# Changing a nanobody against a PTS EIIA domain

The target is a PTS EIIA type-2 domain-containing protein from Spirochaetota.

Target sequence: MGTLARMVRQECVLLDVDVSAKAEILSCLIQSLYDAGYLSDTELLRRDIMAREAQASTNIGYGCAVPHAHSAALDKSLLAIARLAHPLEADTPDGQPVNLVFLLAGPRDSAGLHLKLLSKLVRLLHDADLRQALLSAADSQAICHLLLEKDT

Starting nanobody, numbered sequentially along the chain: QVQLVESGGGSVQAGGSLRLSCAASGKTFLFKAMGWFRQAPGKEREGVAALNVKDGSTYYADSVKGRFTVSLDNAKNTVYLQMNSLKPEDTALYYCAAALLFEDTVLNEDVYQYWGQGTQVTVSA

This is the structural model for those sequences.
């Protein structure tokens, strides 16, 4: 099992997320981490993500966004995923709306691990077959399995 | 698809100058950072210079500050590395790289997804 696949939690993989703003998507993802017991302070994590987003957009094209942050609200690195019911219009480098959101968050003292996880995630999302499989996956378990297969 | 092709390497005496070019093709509109890395024989690859594609901000390793200048010609999708006052310790294979995200750690190679094959720079004493 690769390092990135170990960071994803099935209960934090949300399908058919039906909201119309990035802030609402982030709220759903943050809430899923809190509800699963991984997050001690939802407002702290939200502020840390928004601060990072303000430095540079995390929309990477191909229908994907990778919001990410270091935060004291977490004691380990975790990946939460949202597949949107409707594409979100956003300023993206290729003009495509966002339909997959990958939130990567971890403690401040894991900066090296965080960067490696982020880079691996971005490389995987460049794979068109993987993106299509994620979009058509039947449930959250299938999404986790796809990531496990590709994260070697 | 995406290709990065370096050119401009060669041999030069210490104190000399070289200008490296990296022509990018493919889906270059996705790039948020571009940079130059180098690897000397027996050493780890290290960041040399990089820039933020959106605002043009530049970043340099301490060992090259004041001697090297990175720049981008957006119209030609070409990033340059002007290397002045070259030293024998600058001898290395120089790689161009491009990234889909901009990170504060822009000289860390783990930021980058696309890499060229490299161009050799040799600086004689």
């Amino acid at each position: 099992m690769g390092t990135l696949a170990r960071m994803v939690r099935q209960e934090c993989v949300l399908l058919d997320v039906d909201v119309s703003a990035k802030a609402e998507i982030l709220s759903c993802l943050i809430q899923s981490l809190y509800d699963a017991g991984y997050l001690s302070d939802t407002e702290l994590l939200r502020r840390d993500i928004m601060a990072r987003e303000a430095q540079a957009s995390t929309n990477i094209g191909y229908g994907c966004a990778v919001p990410h942050a270091h935060s004291a609200a977490l004691d380990k690195s975790l990946l939460a995923i949202a597949r949107l019911a409707h594409p979100l219009e956003a300023d993206t480098p290729d003009g495509q709306p966002v339909n997959l959101v990958f939130l990567l968050a971890g403690p401040r003292d894991s900066a090296g691990l965080h960067l490696k996880l982020l880079s691996k995630l971005v490389r995987l999302l460049h794979d068109a077959d993987l993106r299509q499989a994620l979009l058509s996956a039947a449930d959250s378990q299938a999404i986790c399995h796809l990531l496990l297969e590709k994260d070697t | 698809q995406v290709q990065l092709v370096e050119s401009g390497g060669g041999s030069v005496q210490a104190g000399g100058s070289l200008r490296l070019s990296c022509a990018a093709s493919g889906k270059t509109f996705l790039f948020k950072a571009m940079g130059w890395f180098r690897q000397a024989p027996g050493k780890e690859r290290e960041g040399v210079a990089a820039l933020n594609v959106k605002d043009g901000s530049t970043y340099y390793a301490d060992s090259v500050k004041g001697r090297f200048t990175v720049s981008l010609d957006n119209a030609k999708n070409t990033v340059y590395l002007q290397m002045n006052s070259l030293k024998p310790e600058d001898t290395a294979l120089y790689y161009c790289a491009a990234a889909l995200l901009f990170e504060d750690t822009v000289l860390n190679e783990d930021v980058y997804q696309y890499w060229g094959q490299g161009t050799q720079v040799t600086v004689s004493a």

All structures and binding outcomes here are predictions, untested by experiment.

## 1. L30Y/E103D

In the binder's CDR1, L30 rests against target Y62 and P93. In CDR3, E103 forms a salt bridge with target R52, hydrogen-bonds to H68 and touches L118.

The variant ranks far lower, and no reliable binding mode emerges. Aspartate may fall short of R52, or tyrosine may crowd its site.

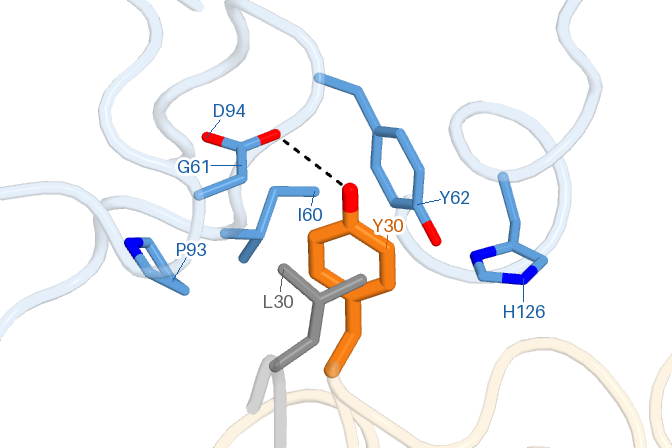
L30Y near target Y62 and P93, with the old side chain gray, the new one orange and target residues blue. These views use one predicted model apiece and draw its polar contacts as dashes; some don't hold up in repeat predictions, and the text doesn't count them.

## 2. L30V

The leucine against target Y62 and P93 now changes alone, and predicted affinity is lower. Valine keeps Y62 but loses P93, probably because it is too short to span both rings.

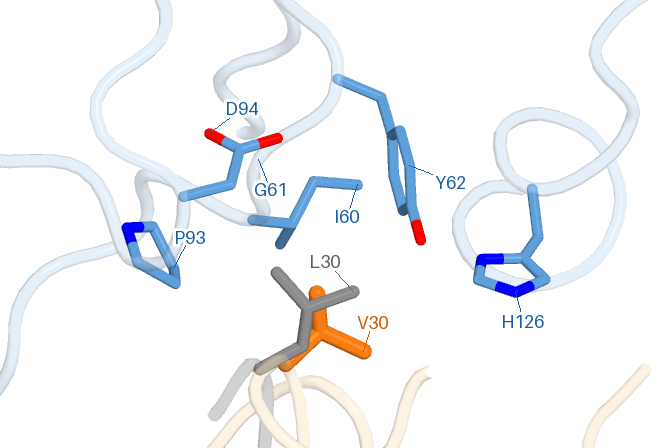
L30V beside target Y62, P93 and D94.

## 3. L100F/Y112I

In CDR3, L100 contacts target V122, while Y112 only grazes S119 and R123.

Computed binding goes down sharply, leaving the nanobody's placement uncertain. Phenylalanine may fit poorly, or Y112 may help shape the loop.

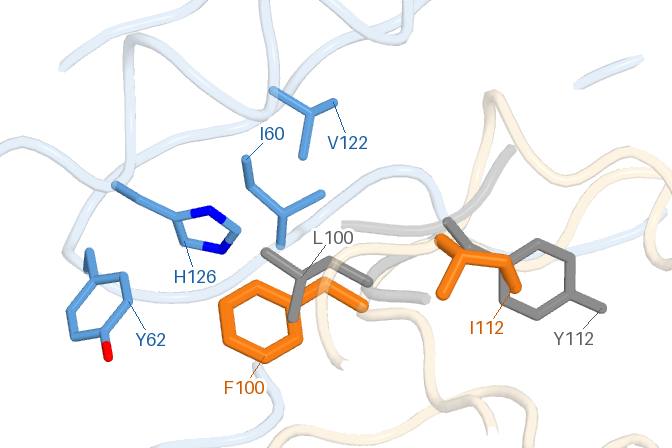
L100F/Y112I, with target I60, Y62, V122 and H126.

## 4. Q113R/Y114H

Further along CDR3, Q113 leans on target V122, and Y114 both lies against and hydrogen-bonds to H126.

This pair scores far below the working design, with no dependable model of the complex. Arginine could be repelled by target R123, and histidine offers H126 a smaller ring.

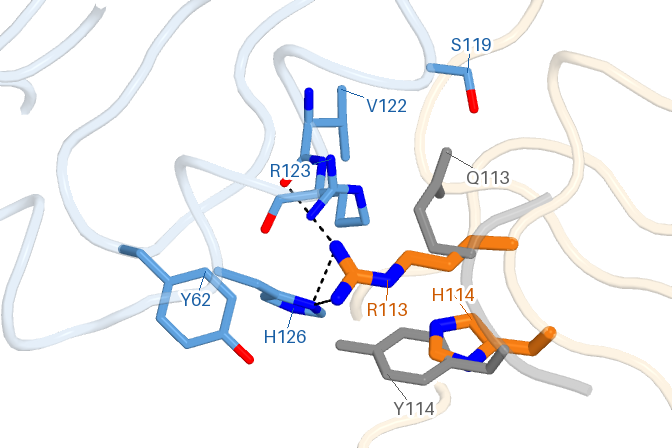
Q113R/Y114H near target V122, R123 and H126.

## 5. E103N

This change replaces the glutamate that links CDR3 to target R52 and H68. The variant is expected to be a much weaker binder and finds no convincing orientation. Asparagine is shorter and neutral, so the salt bridge is a likely casualty.

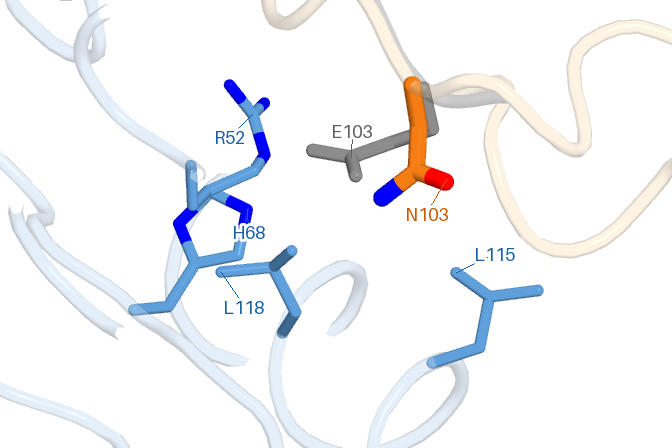
E103N facing target R52 and H68.

## 6. L100I/Y114V

The binder's L100 touches target V122, and its Y114 engages H126.

The pair ranks lower. Isoleucine keeps V122 and adds I60 and H126, but valine makes no lasting contact. Losing the ring at 114 plausibly outweighs those gains.

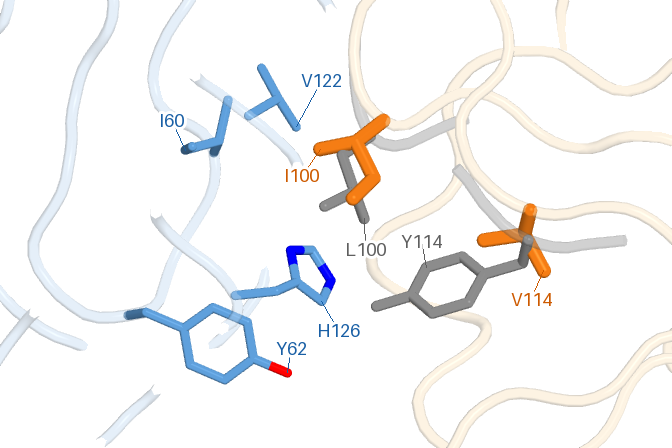
L100I/Y114V, with target I60, V122 and H126.

## 7. V111Y

V111 of CDR3 sits against L115 on a target helix. With tyrosine here, predicted affinity is much lower.

The ring still touches L115, but binder K27 loses target Y62, and binder D110 loses its salt bridge to K116. The extra bulk may push the nanobody out of position.

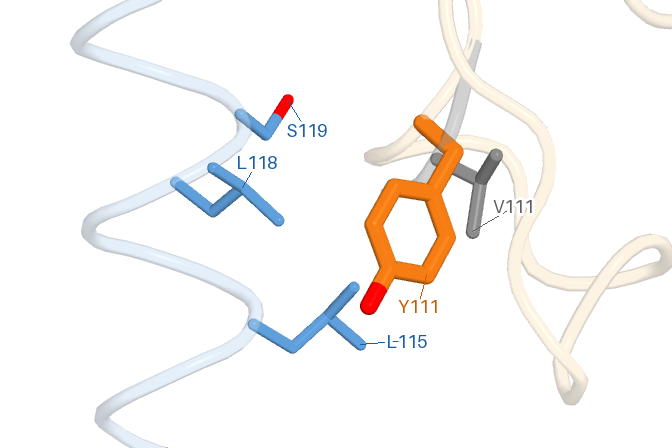
V111Y beside target L115, L118 and S119.

## 8. L101T/F102V/D104Q

In CDR3, L101 nestles among target T58, I60, V66, L118 and V122. F102 lies on A56 and hydrogen-bonds to R52 through its own backbone, while D104 skims Q55.

Computed binding goes far down, and the docking becomes unreliable. A small, polar threonine probably suits the hydrophobic pocket poorly, though either accompanying change could contribute.

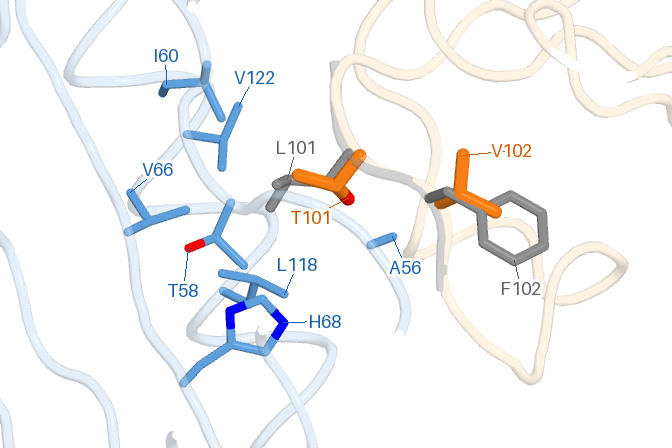
L101T and F102V among target A56, I60, V66 and L118.

## 9. K32R

K32 in CDR1 hydrogen-bonds to the target backbone at S57 and N59. The variant ranks about level with the working design, which remains the starting sequence.

Arginine gives up those bonds and leans on target P93, apparently an even trade.

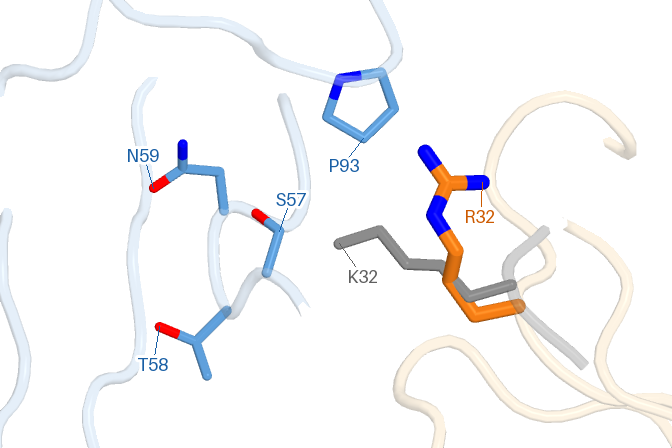
K32R near target S57, N59 and P93.

## 10. T105F

T105 in CDR3 has only a glancing contact with target L115. The variant scores far below the working design and has no well-defined bound position. So faint a contact does not explain the drop; the ring may clash or distort the loop.

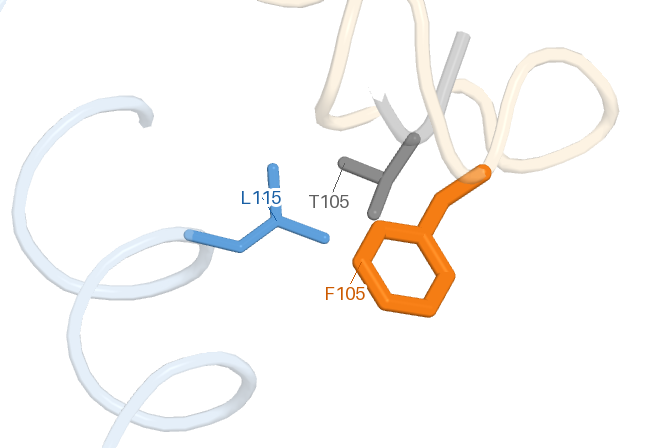
T105F and target L115.

## 11. Y114W

The binder's Y114 meets target H126 through packing and a hydrogen bond. Predicted affinity is higher with tryptophan, and this becomes the working design.

The hydrogen bond disappears, but the packing remains. Since variants with histidine or valine here ranked lower, a broad aromatic surface seems to matter more than that bond.

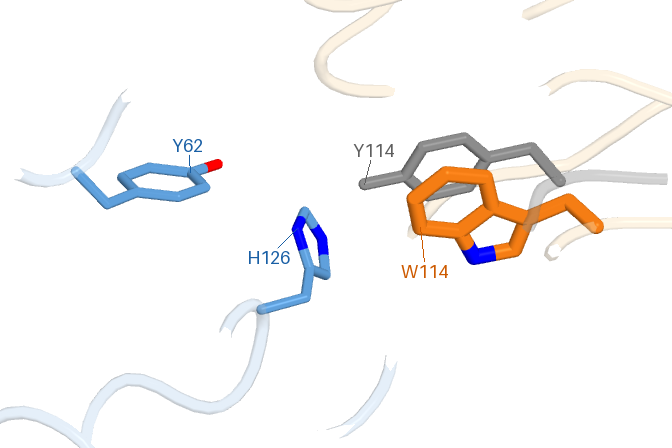
Y114W beside target H126 and Y62.

## 12. L100Q/V111L

In the working design, L100 touches target I60 and V122, and V111 touches L115. The pair ranks higher and is carried forward.

Glutamine keeps V122 and hydrogen-bonds to Y62, H126 and the backbone of I60, so its amide may satisfy polar groups that leucine could not. The new L111 stays on L115.

Elsewhere, binder Q113 trades target R123 for H126, L101 loses V122, and K27 loses a hydrogen bond to Y62. Neither change is tested alone, so the credit cannot be divided.

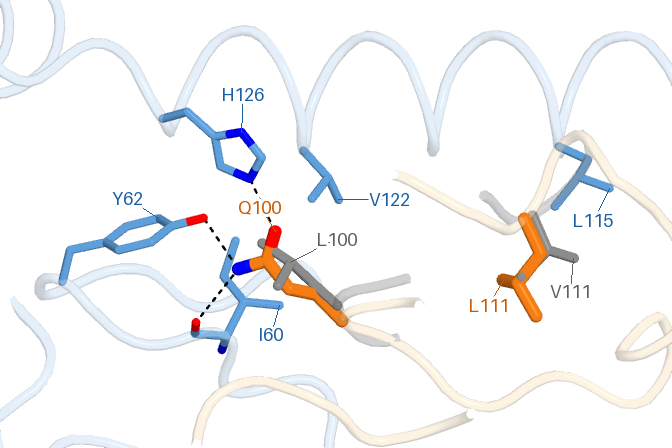
L100Q/V111L, with target I60, Y62, L115 and H126.

## 13. L30V/Q100Y/F102S

The binder's L30 spans target Y62 and P93, Q100 bonds to I60, Y62 and H126, and F102 covers A56. A much weaker binder is expected from this combination.

Valine holds only P93. Tyrosine still bonds to Y62 and H126 but loses the I60 backbone, and serine keeps the backbone bond to R52 while leaving A56. Binder Q113 also slips off H126. These losses probably add up, and L30V has already ranked lower alone.

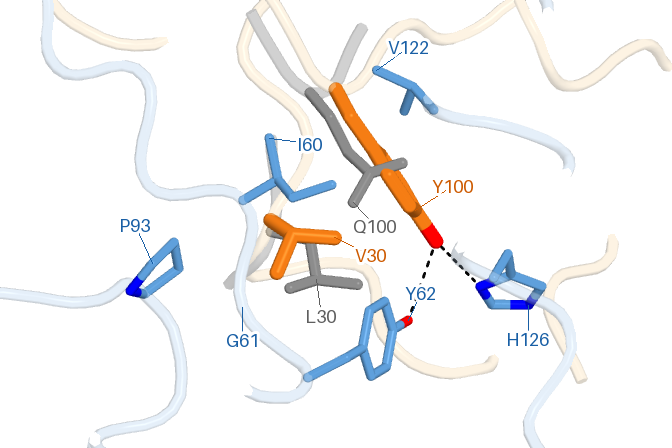
Q100Y and L30V near target I60, Y62, P93 and H126.

## 14. L101F/E103Q/L111F

The binder's L101 fills the pocket around target I60, V66 and L118, E103 pairs with R52 and H68, and L111 meets L115.

Predicted affinity is far lower, and no trustworthy complex forms. Each change is suspect: phenylalanine may overfill the pocket, glutamine lacks the charge for R52, and a ring at 111 recalls V111Y.

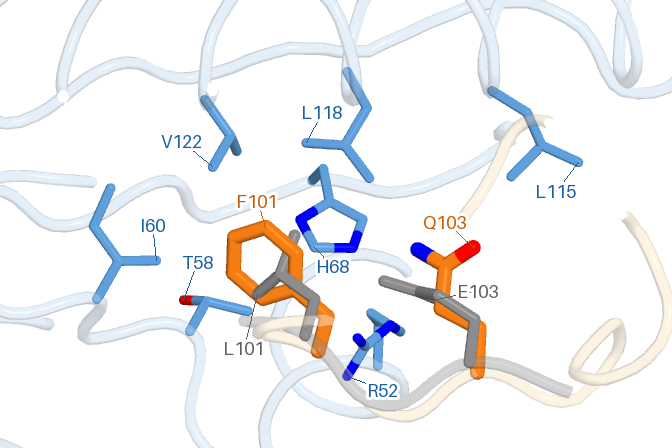
L101F and E103Q, with target R52, I60, H68 and L118.

## 15. F29L/K32Y/D110E

In CDR1, F29 now touches target D94, and K32 bonds to the N59 backbone. In CDR3, D110 lies against L115 and K116, forms a salt bridge with K116 and bonds to S119 through its own backbone.

This variant scores above the working design and replaces it. Tyrosine settles against A56 and S57 and bonds to the S57 backbone, while leucine merely brushes P93. Glutamate keeps the aspartate's contacts except the salt bridge. The new packing at 32 may offset the losses, though no variant isolates it.

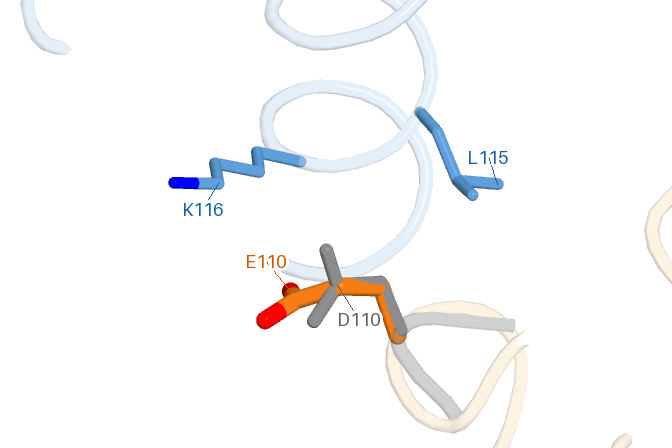
D110E beside target L115 and K116.

## 16. K54V/D104T/E110Q

K54 in CDR2 grazes target P93, and D104 grazes Q55. The binder's E110 contacts L115, K116 and S119.

Computed binding goes down. Valine has no stable partner, threonine remains marginal, and glutamine loses K116, suggesting that a negative charge helps near this lysine even without a salt bridge. Binder Y32 also shifts from A56 toward N59 and P93.

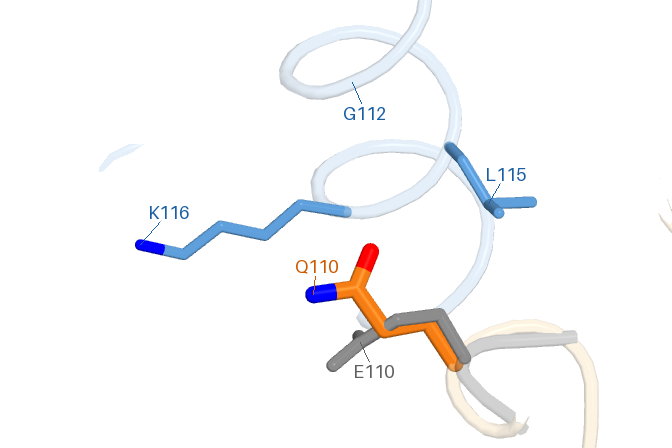
E110Q near target L115 and K116.

## 17. L29F/Y112R

The binder's L29 lightly meets target P93, and its Y112 skims S119 and R123. The pair ranks lower and is set aside.

Phenylalanine returns to D94, and the backbone of R112 bonds to R123. Binder L111 gains L118 and S119, and Q113 gains a hydrogen bond to H126, but K27 loses Y62 and Q100 loses V122. With both gains and losses, the contacts do not clearly explain the result.

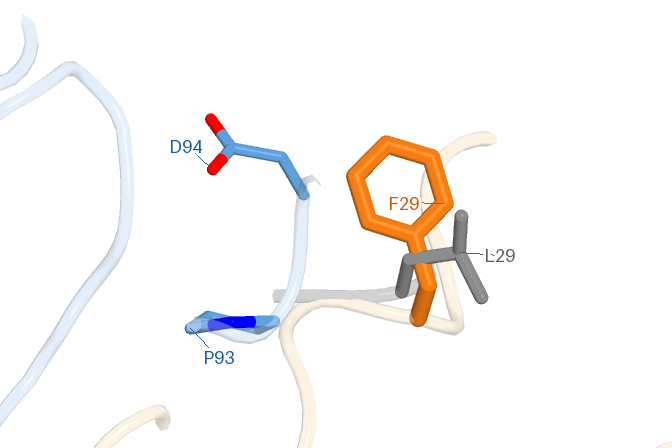
L29F near target P93 and D94.

## What this target wants from a binder

The best design comes from trial 15 and carries F29L/K32Y/L100Q/D110E/V111L/Y114W. It ranks far higher than the start, with a confidently predicted interface.

Final sequence: QVQLVESGGGSVQAGGSLRLSCAASGKTLLFYAMGWFRQAPGKEREGVAALNVKDGSTYYADSVKGRFTVSLDNAKNTVYLQMNSLKPEDTALYYCAAAQLFEDTVLNEELYQWWGQGTQVTVSA

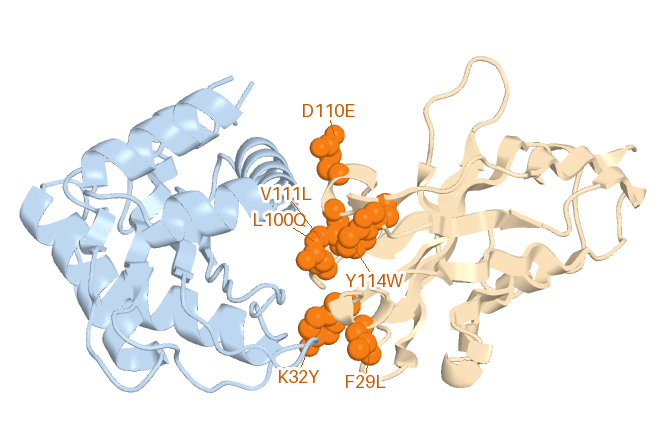
The final complex, with the target pale blue, the binder pale orange and side chains that differ from the start as orange spheres.

CDR3 carries most of the interface. The predictions favor leucine at binder position 101 for the pocket around target I60, V66 and L118, phenylalanine at 102 over A56, and glutamate at 103 for R52 and H68. They also favor glutamine at 100 for the I60 backbone and H126, an acidic residue at 110 near K116, an aliphatic one at 111 against L115, and tryptophan at 114 against H126. In CDR1, they favor leucine at 30 across target Y62 and P93, and tyrosine at 32 along A56 and S57.

The clearest single changes to avoid are valine at 30, asparagine at 103, phenylalanine at 105 and tyrosine at 111. Rings at 100, smaller residues at 114 and any replacement of 101, 102 or 112 also accompany lower predicted affinity. Like the preferences at 32, 100 and 110 and for leucine at 111, these are less certain because they rest on combined changes.